Side-chain changes in a minibinder against Escherichia coli 5-formyltetrahydrofolate cyclo-ligase

The starting design is a 71-residue helical minibinder that sits against a loop-rich surface of E. coli 5-formyltetrahydrofolate cyclo-ligase. All structures and outcomes here are computed predictions, not laboratory measurements.

Starting design: MSEFDKLLKEMKKNLKKLVKKYPEKEKAFEILGAIAEDMKYHDGSVKDLKALLKLVKYDPDLLMKIFFREH

Target: MIRQRRRALTPEQQQEMGQQAATRMMTYPPVVMAHTVAVFLSFDGELDTQPLIEQLWRAGKRVYLPVLHPFSAGNLLFLNYHPQSELVMNRLKIHEPKLDVRDVLPLSRLDVLITPLVAFDEYGQRLGMGGGFYDRTLQNWQHYKTQPVGYAHDCQLVEKLPVEEWDIPLPAVVTPSKVWEW

In silico complex, binder last:
């Protein structure tokens, strides 16, 4: 249902909303202060991250993309992404930078994690993608200085999500229209 | 000291041996040590660190194939 709303956006709407959200994210203080920012490559009608990536580069920030961890199933490494980076298709049919240990950023050095989501509510609850990769990453963020920030279309807002005891709410979500903080 | 911490210490010792053999890769092996350290919070961390340590000790060619783009 939510993915259907997201997919109904025209290419022109995606471009406009992507620019609006990127501008808003670039003025959000944790991002203003950040030197190292992890983002995702948009898939399946997700809010287009390319305008955000370009603005982060223009501001002199180092940008990182997730890569499947070769030894720890269900976990991610974060690799430096620049315009000449080679992207490959992983076993989940998602584009990622070709693995090289020299490009990996340890989690202790990651300032901001731009997090994908399927839905969020007015209380900071989120519904993530399958596989639990970002759920596992978020479970450990308290051991690091990393600030997670959701990045989503306005249409991904729902009235209320069910809460389980193990769910980890996001401290913030940025949409084209608004910065949500909790 | 936990089993993970003992293995991580052994990992870092053996990475230093690889630095002596491949001094141009010193920074890369420091990052690999940090990658191993970050695994502390993962499910199955001891098993996975043992697998990585075996490559560092006994099969550095396969380690290089996994972690370096040129391979």
């Amino acid at each position: 249902m939510i993915r259907q709303r997201r997919r109904a956006l025209t290419p022109e709407q995606q471009q406009e909303m992507g620019q609006q959200a990127a501008t808003r994210m670039m003025t959000y203080p944790p991002v203003v202060m950040a030197h190292t920012v992890a983002v995702f490559l948009s898939f399946d009608g997700e809010l287009d991250t390319q305008p955000l990536i370009e603005q982060l580069w223009r501001a002199g920030k180092r940008v990182y993309l997730p890569v499947l961890h070769p030894f720890s199933a269900g976990n991610l490494l974060f690799l430096n992404y620049h315009p000449q980076s080679e992207l490959v298709m992983n076993r989940l049919k998602i584009h990622e930078p070709k693995l090289d240990v020299r490009d990996v950023l340890p989690l202790s050095r990651l300032d901001v994690l731009i997090t994908p989501l399927v839905a969020f509510d007015e209380y900071g609850q989120r519904l993530g993608m399958g596989g639990g990769f970002y759920d596992r990453t978020l479970q450990n963020w308290q051991h690091y200085k990393t600030q997670p920030v959701g990045y989503a279309h306005d249409c991904q807002l729902v009235e209320k999500l069910p809460v389980e005891e193990w769910d980890i709410p996001l401290p913030a979500v940025v949409t084209p229209s608004k910065v949500w903080e909790w | 000291m936990s089993e993970f911490d003992k293995l991580l210490k052994e990992m870092k010792k053996n990475l230093k041996k690889l630095v002596k053999k491949y001094p141009e890769k010193e920074k890369a092996f420091e990052i690999l040590g940090a990658i191993a350290e970050d695994m502390k919070y993962h499910d199955g961390s001891v098993k996975d660190l043992k697998a990585l340590l075996k490559l560092v000790k006994y099969d550095p060619d396969l380690l290089m194939k996994i972690f370096f783009r040129e391979h």

Binder helix 2 runs across target V101 to L107 and reaches H143 and Y144. Helices 3 and 4 surround target F71, and the binder's tail meets a charged stretch from target K98 to D103. Each mutant is made from, and compared with, the best design so far, called the baseline. Changed positions always belong to the binder.

(1) Swapping in W for D at position 48 and W for L at position 52 is predicted to leave a far weaker binder. Both original residues rest against target F71, whereas the mutant cannot be placed reliably. Two bulky indoles a helical turn apart may crowd that ring, although their effects cannot be separated.

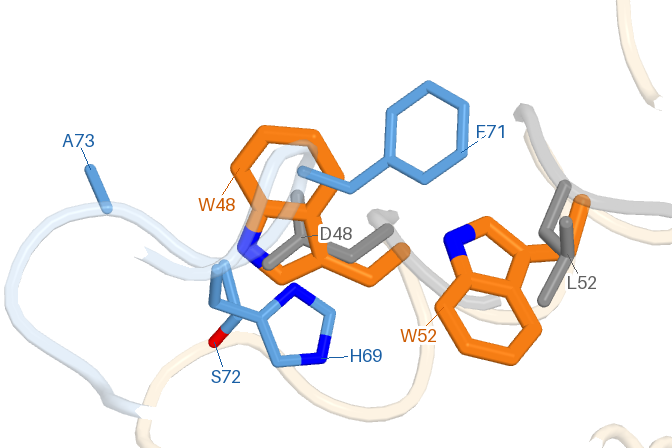
D to W at position 48 and L to W at position 52, with old side chains gray, new ones orange, and target H69, F71, S72 and A73 blue. Throughout, dashed lines are the polar contacts of just the one model drawn; a bond that most other predictions lack is treated as absent in the text.

(2) The mutant with L to I at position 52 is classed as preserving predicted affinity. Either isomer touches target F71, suggesting that moving the branch point matters little here. The baseline stays.

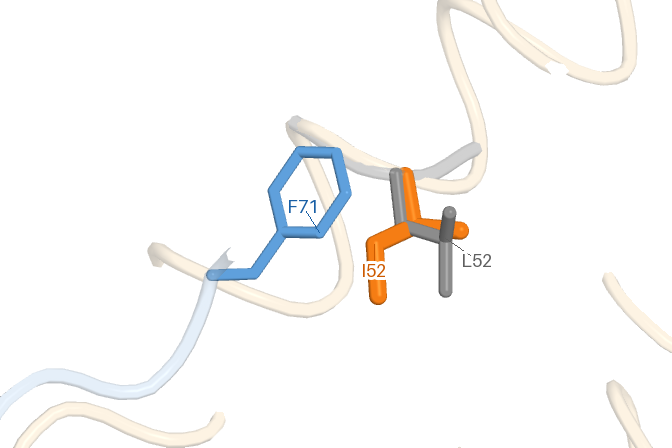
L to I at position 52, beside target F71.

(3) With D to V at position 38, computed binding comes out far weaker than for the baseline. Binder D38 hydrogen-bonds to target Y144 and the backbone of target L107. The mutant's pose is uncertain, but a valine side chain can make neither bond, which plausibly explains the loss.

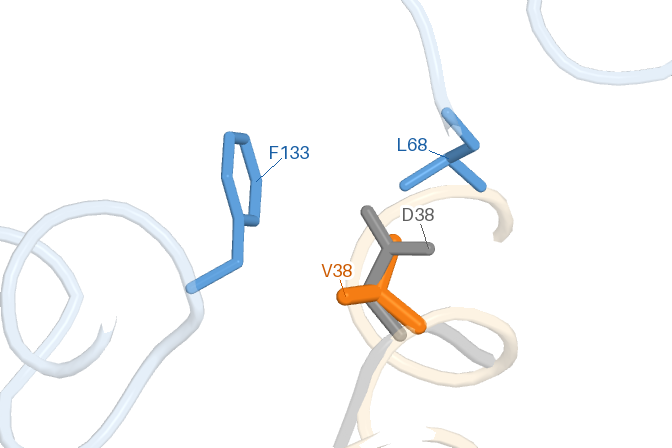
D to V at position 38, with the old binder overlaid on the new pose and target L68 and F133 drawn.

(4) Predicted engagement of the target by the mutant with A to Y at position 28, L to F at position 32 and M to E at position 39 wanes sharply. In the baseline, A28 grazes target V101 and R102, L32 meets target V101, and M39 lies against target H69. No dependable pose emerges for the mutant, so the added bulk, the new charge or both could be responsible.

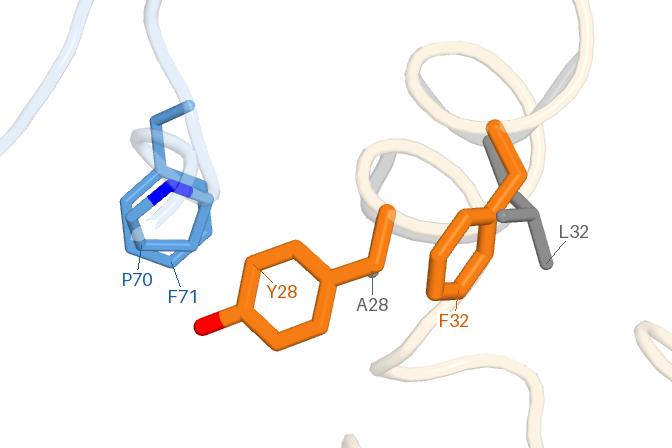
A to Y at position 28 and L to F at position 32, with the old binder overlaid on the new pose and target P70 and F71 drawn.

(5) The mutant with H to M at position 42 and L to F at position 52 is expected to bind far more strongly than the baseline. Residue 42 gives up a hydrogen bond to target S72, keeps its contact with N75 and now leans on H69. Residue 52 still meets target F71, now ring against ring, while binder A51 and I66 lose touch with it. Better nonpolar packing may outweigh the lost bond. Both changes are carried forward.

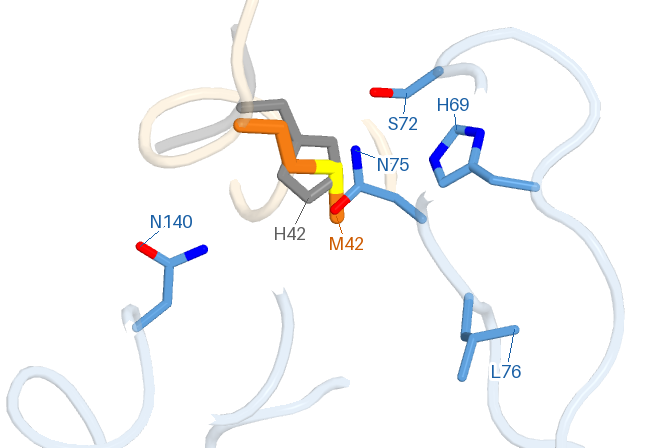
H to M at position 42, among target H69, S72, N75, L76 and N140.

(6) The modelled complex bearing A to I at position 34, L to F at position 55 and F to Q at position 68 is likely far looser than the baseline's. Residues 34 and 55 keep their respective target partners, P106 and F71. Residue 68 keeps target V101 but loses R102, and a backbone hydrogen bond between binder R69 and target D100 disappears, though binder F67 gains one there. Removing a ring from beside arginine may be costly, as may crowding at the other two sites.

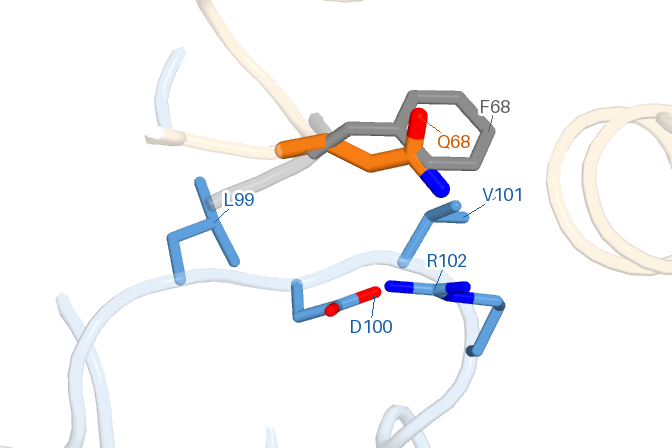
F to Q at position 68, near target L99, D100, V101 and R102.

(7) Swapping in L for F at position 52 and K for R at position 69 is predicted to leave a weaker binder. Leucine still reaches target F71, but without an aromatic surface. Lysine loses arginine's salt bridges to target D100 and D103, while backbone hydrogen bonds form with target K98 and L99. Either change could contribute.

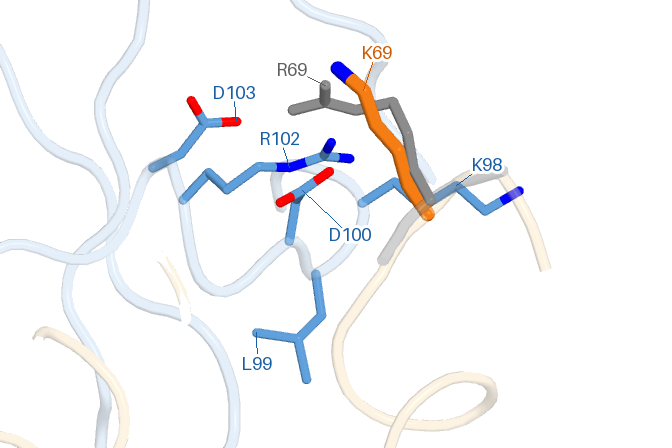
R to K at position 69, near target K98, L99, D100, R102 and D103.

(8) The mutant with R to Q at position 69 and E to D at position 70 is classed as greatly lowering predicted affinity. Neutral glutamine stays against target K98 and D100 but cannot form salt bridges to D100 and D103. The shorter acid at position 70 loses its bridge to target R102 and only brushes K98. Losing both sets of charge pairs probably loosens the tail.

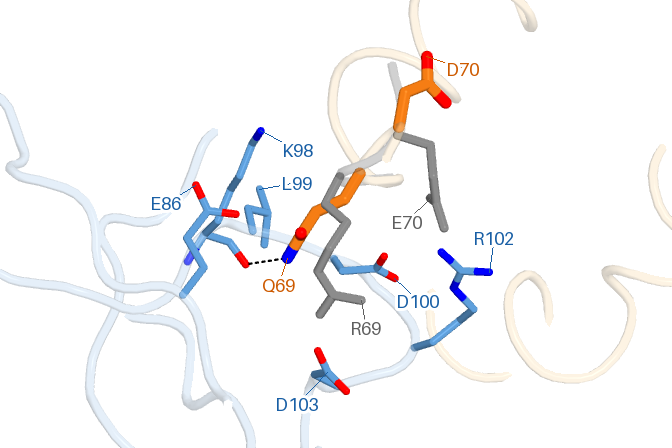
R to Q at position 69 and E to D at position 70, with target K98, D100, R102 and D103.

(9) With F to L at position 52 alone, computed binding comes out weaker than for the baseline. Leucine still touches target F71, and binder A51 and I66 return to it, yet they apparently do not replace the aromatic pairing. This change could by itself account for the decline in mutant 7.

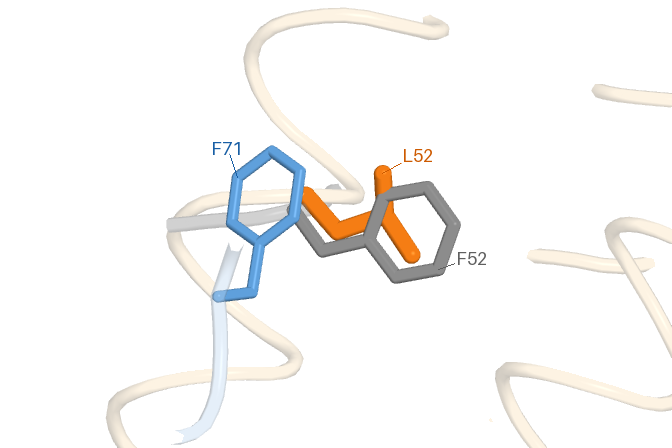
F to L at position 52, beside target F71.

(10) Predicted engagement of the target by the mutant with L to M at position 32 intensifies. Both side chains lie against target V101, and binder F67 loses a contact with target L99, so the contacts do not explain the gain. Flexible methionine may simply fit the valine better. This mutant becomes the baseline.

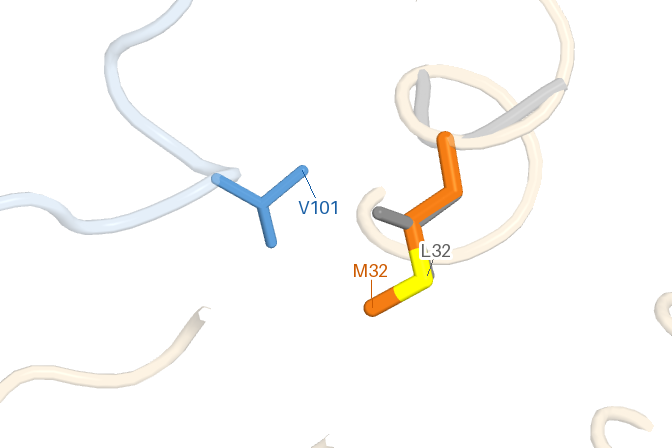
L to M at position 32, beside target V101.

(11) The mutant with I to M at position 66 and F to I at position 67 is expected to bind more weakly than the baseline. Both positions lose target P70, although both touch F71 and residue 67 keeps its backbone hydrogen bond to V101. Binder M32 also parts from target V101. Uncovering the proline, which commonly pairs well with aromatic rings, is a plausible cause.

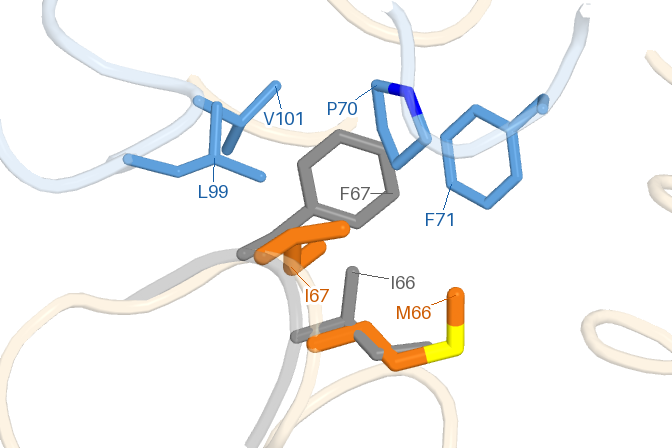
I to M at position 66 and F to I at position 67, with target P70, F71, L99 and V101.

(12) The modelled complex bearing A to G at position 28, D to N at position 48 and L to V at position 55 is likely slightly tighter than the baseline's. Residue 28 remains marginal to the interface, while residues 48 and 55 stay on target F71, the former losing a hydrogen bond to target S72. Binder I66 regains target F71, and binder F67 regains target L99, perhaps reflecting a small settling of the helices. All three changes are carried forward, with none individually credited.

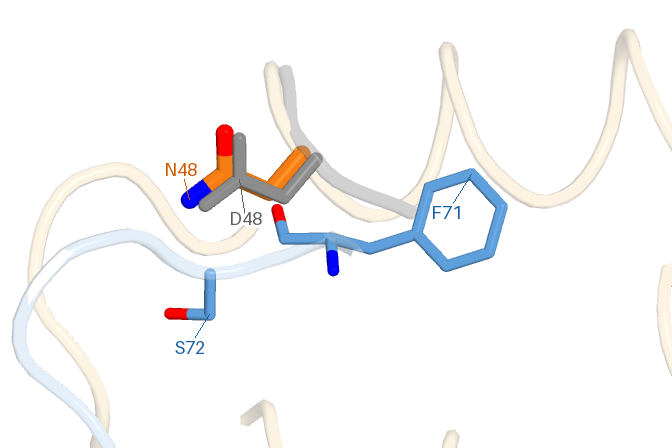
D to N at position 48, beside target F71 and S72.

(13) Swapping in I for M at position 32, M for F at position 52 and K for R at position 69 is predicted to leave an about equally good binder. Residues 32 and 52 keep target V101 and F71, respectively, while lysine loses the salt bridges to target D100 and D103. The contacts do not show why this is tolerated, and opposing effects may cancel. The baseline stays.

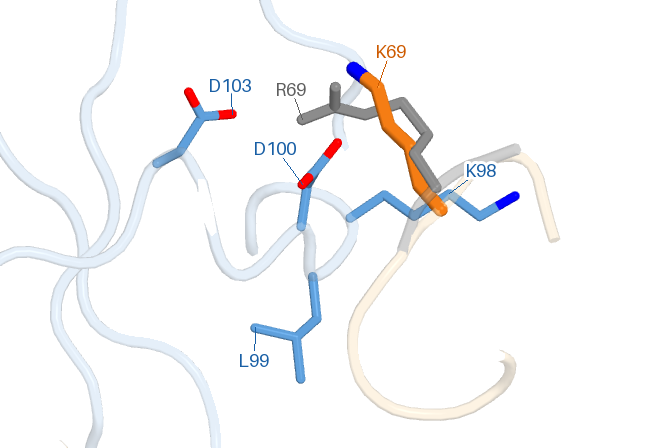
R to K at position 69, near target K98, L99, D100 and D103.

(14) The mutant with M to L at position 42 and F to I at position 67 is classed as greatly lowering predicted affinity. Residue 42 keeps target N75 but loses H69, and residue 67 loses target P70 and L99. The shorter, branched side chains seem to cover these loops less well. Mutant 11 shares the change at position 67, but neither mutant isolates it.

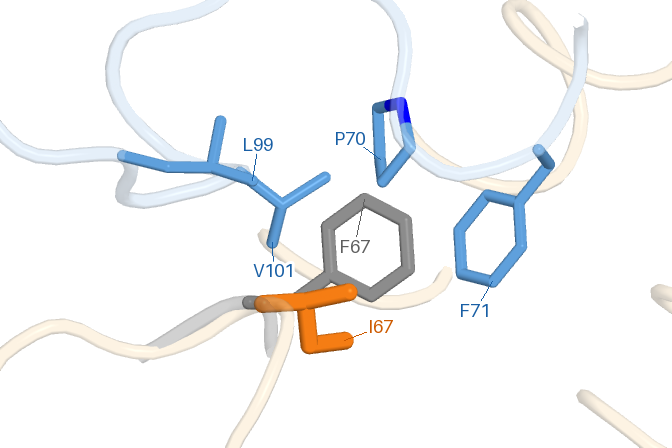
F to I at position 67, among target P70, F71, L99 and V101.

(15) With Y to Q at position 41, N to Y at position 48 and F to W at position 52, computed binding comes out far weaker than for the baseline. Residue 41 loses target H143, residue 48 adds target H69, and the tryptophan scarcely meets target F71. Binder D38 also rearranges its hydrogen bonds, now reaching target S108. As may happen in mutant 1, two large rings on helix 3 could displace the binder.

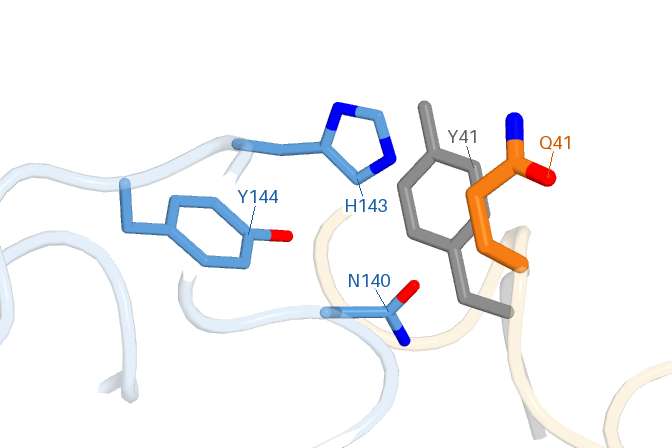
Y to Q at position 41, near target N140, H143 and Y144.

The best design overall is mutant 12, which is predicted to bind far more strongly than the start and has a confidently modelled interface. It differs from the start by carrying G28, M32, M42, N48, F52 and V55.

Final design: MSEFDKLLKEMKKNLKKLVKKYPEKEKGFEIMGAIAEDMKYMDGSVKNLKAFLKVVKYDPDLLMKIFFREH

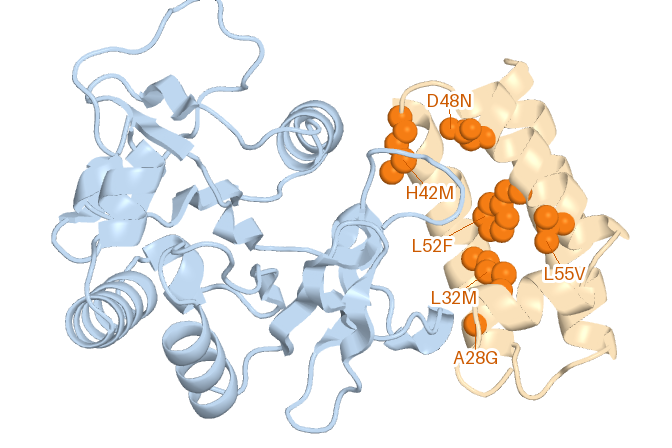
The whole final complex, with the target pale blue, the binder pale orange and side chains that differ from the start as orange spheres.

The predictions favor a binder that encloses target F71 in mostly nonpolar side chains. At binder position 52, phenylalanine does better than leucine, isoleucine matches leucine, and methionine is tolerated alongside other changes. Methionine is preferred to leucine at position 32, against target V101. Position 38 favors aspartate over valine, probably for its hydrogen bonds to target L107 and Y144.

On the less direct evidence of combined changes, the predictions also favor methionine at position 42 against target H69, phenylalanines at positions 67 and 68 over target P70, V101 and R102, and tyrosine at position 41 beside target H143. The tail fares best with a positive residue at position 69 near target D100 and glutamate at position 70 facing target R102. The predictions disfavor paired bulky aromatics at positions 48 and 52, aromatics at positions 28 and 32 together with an acid at 39, and a tail stripped of all its salt bridges.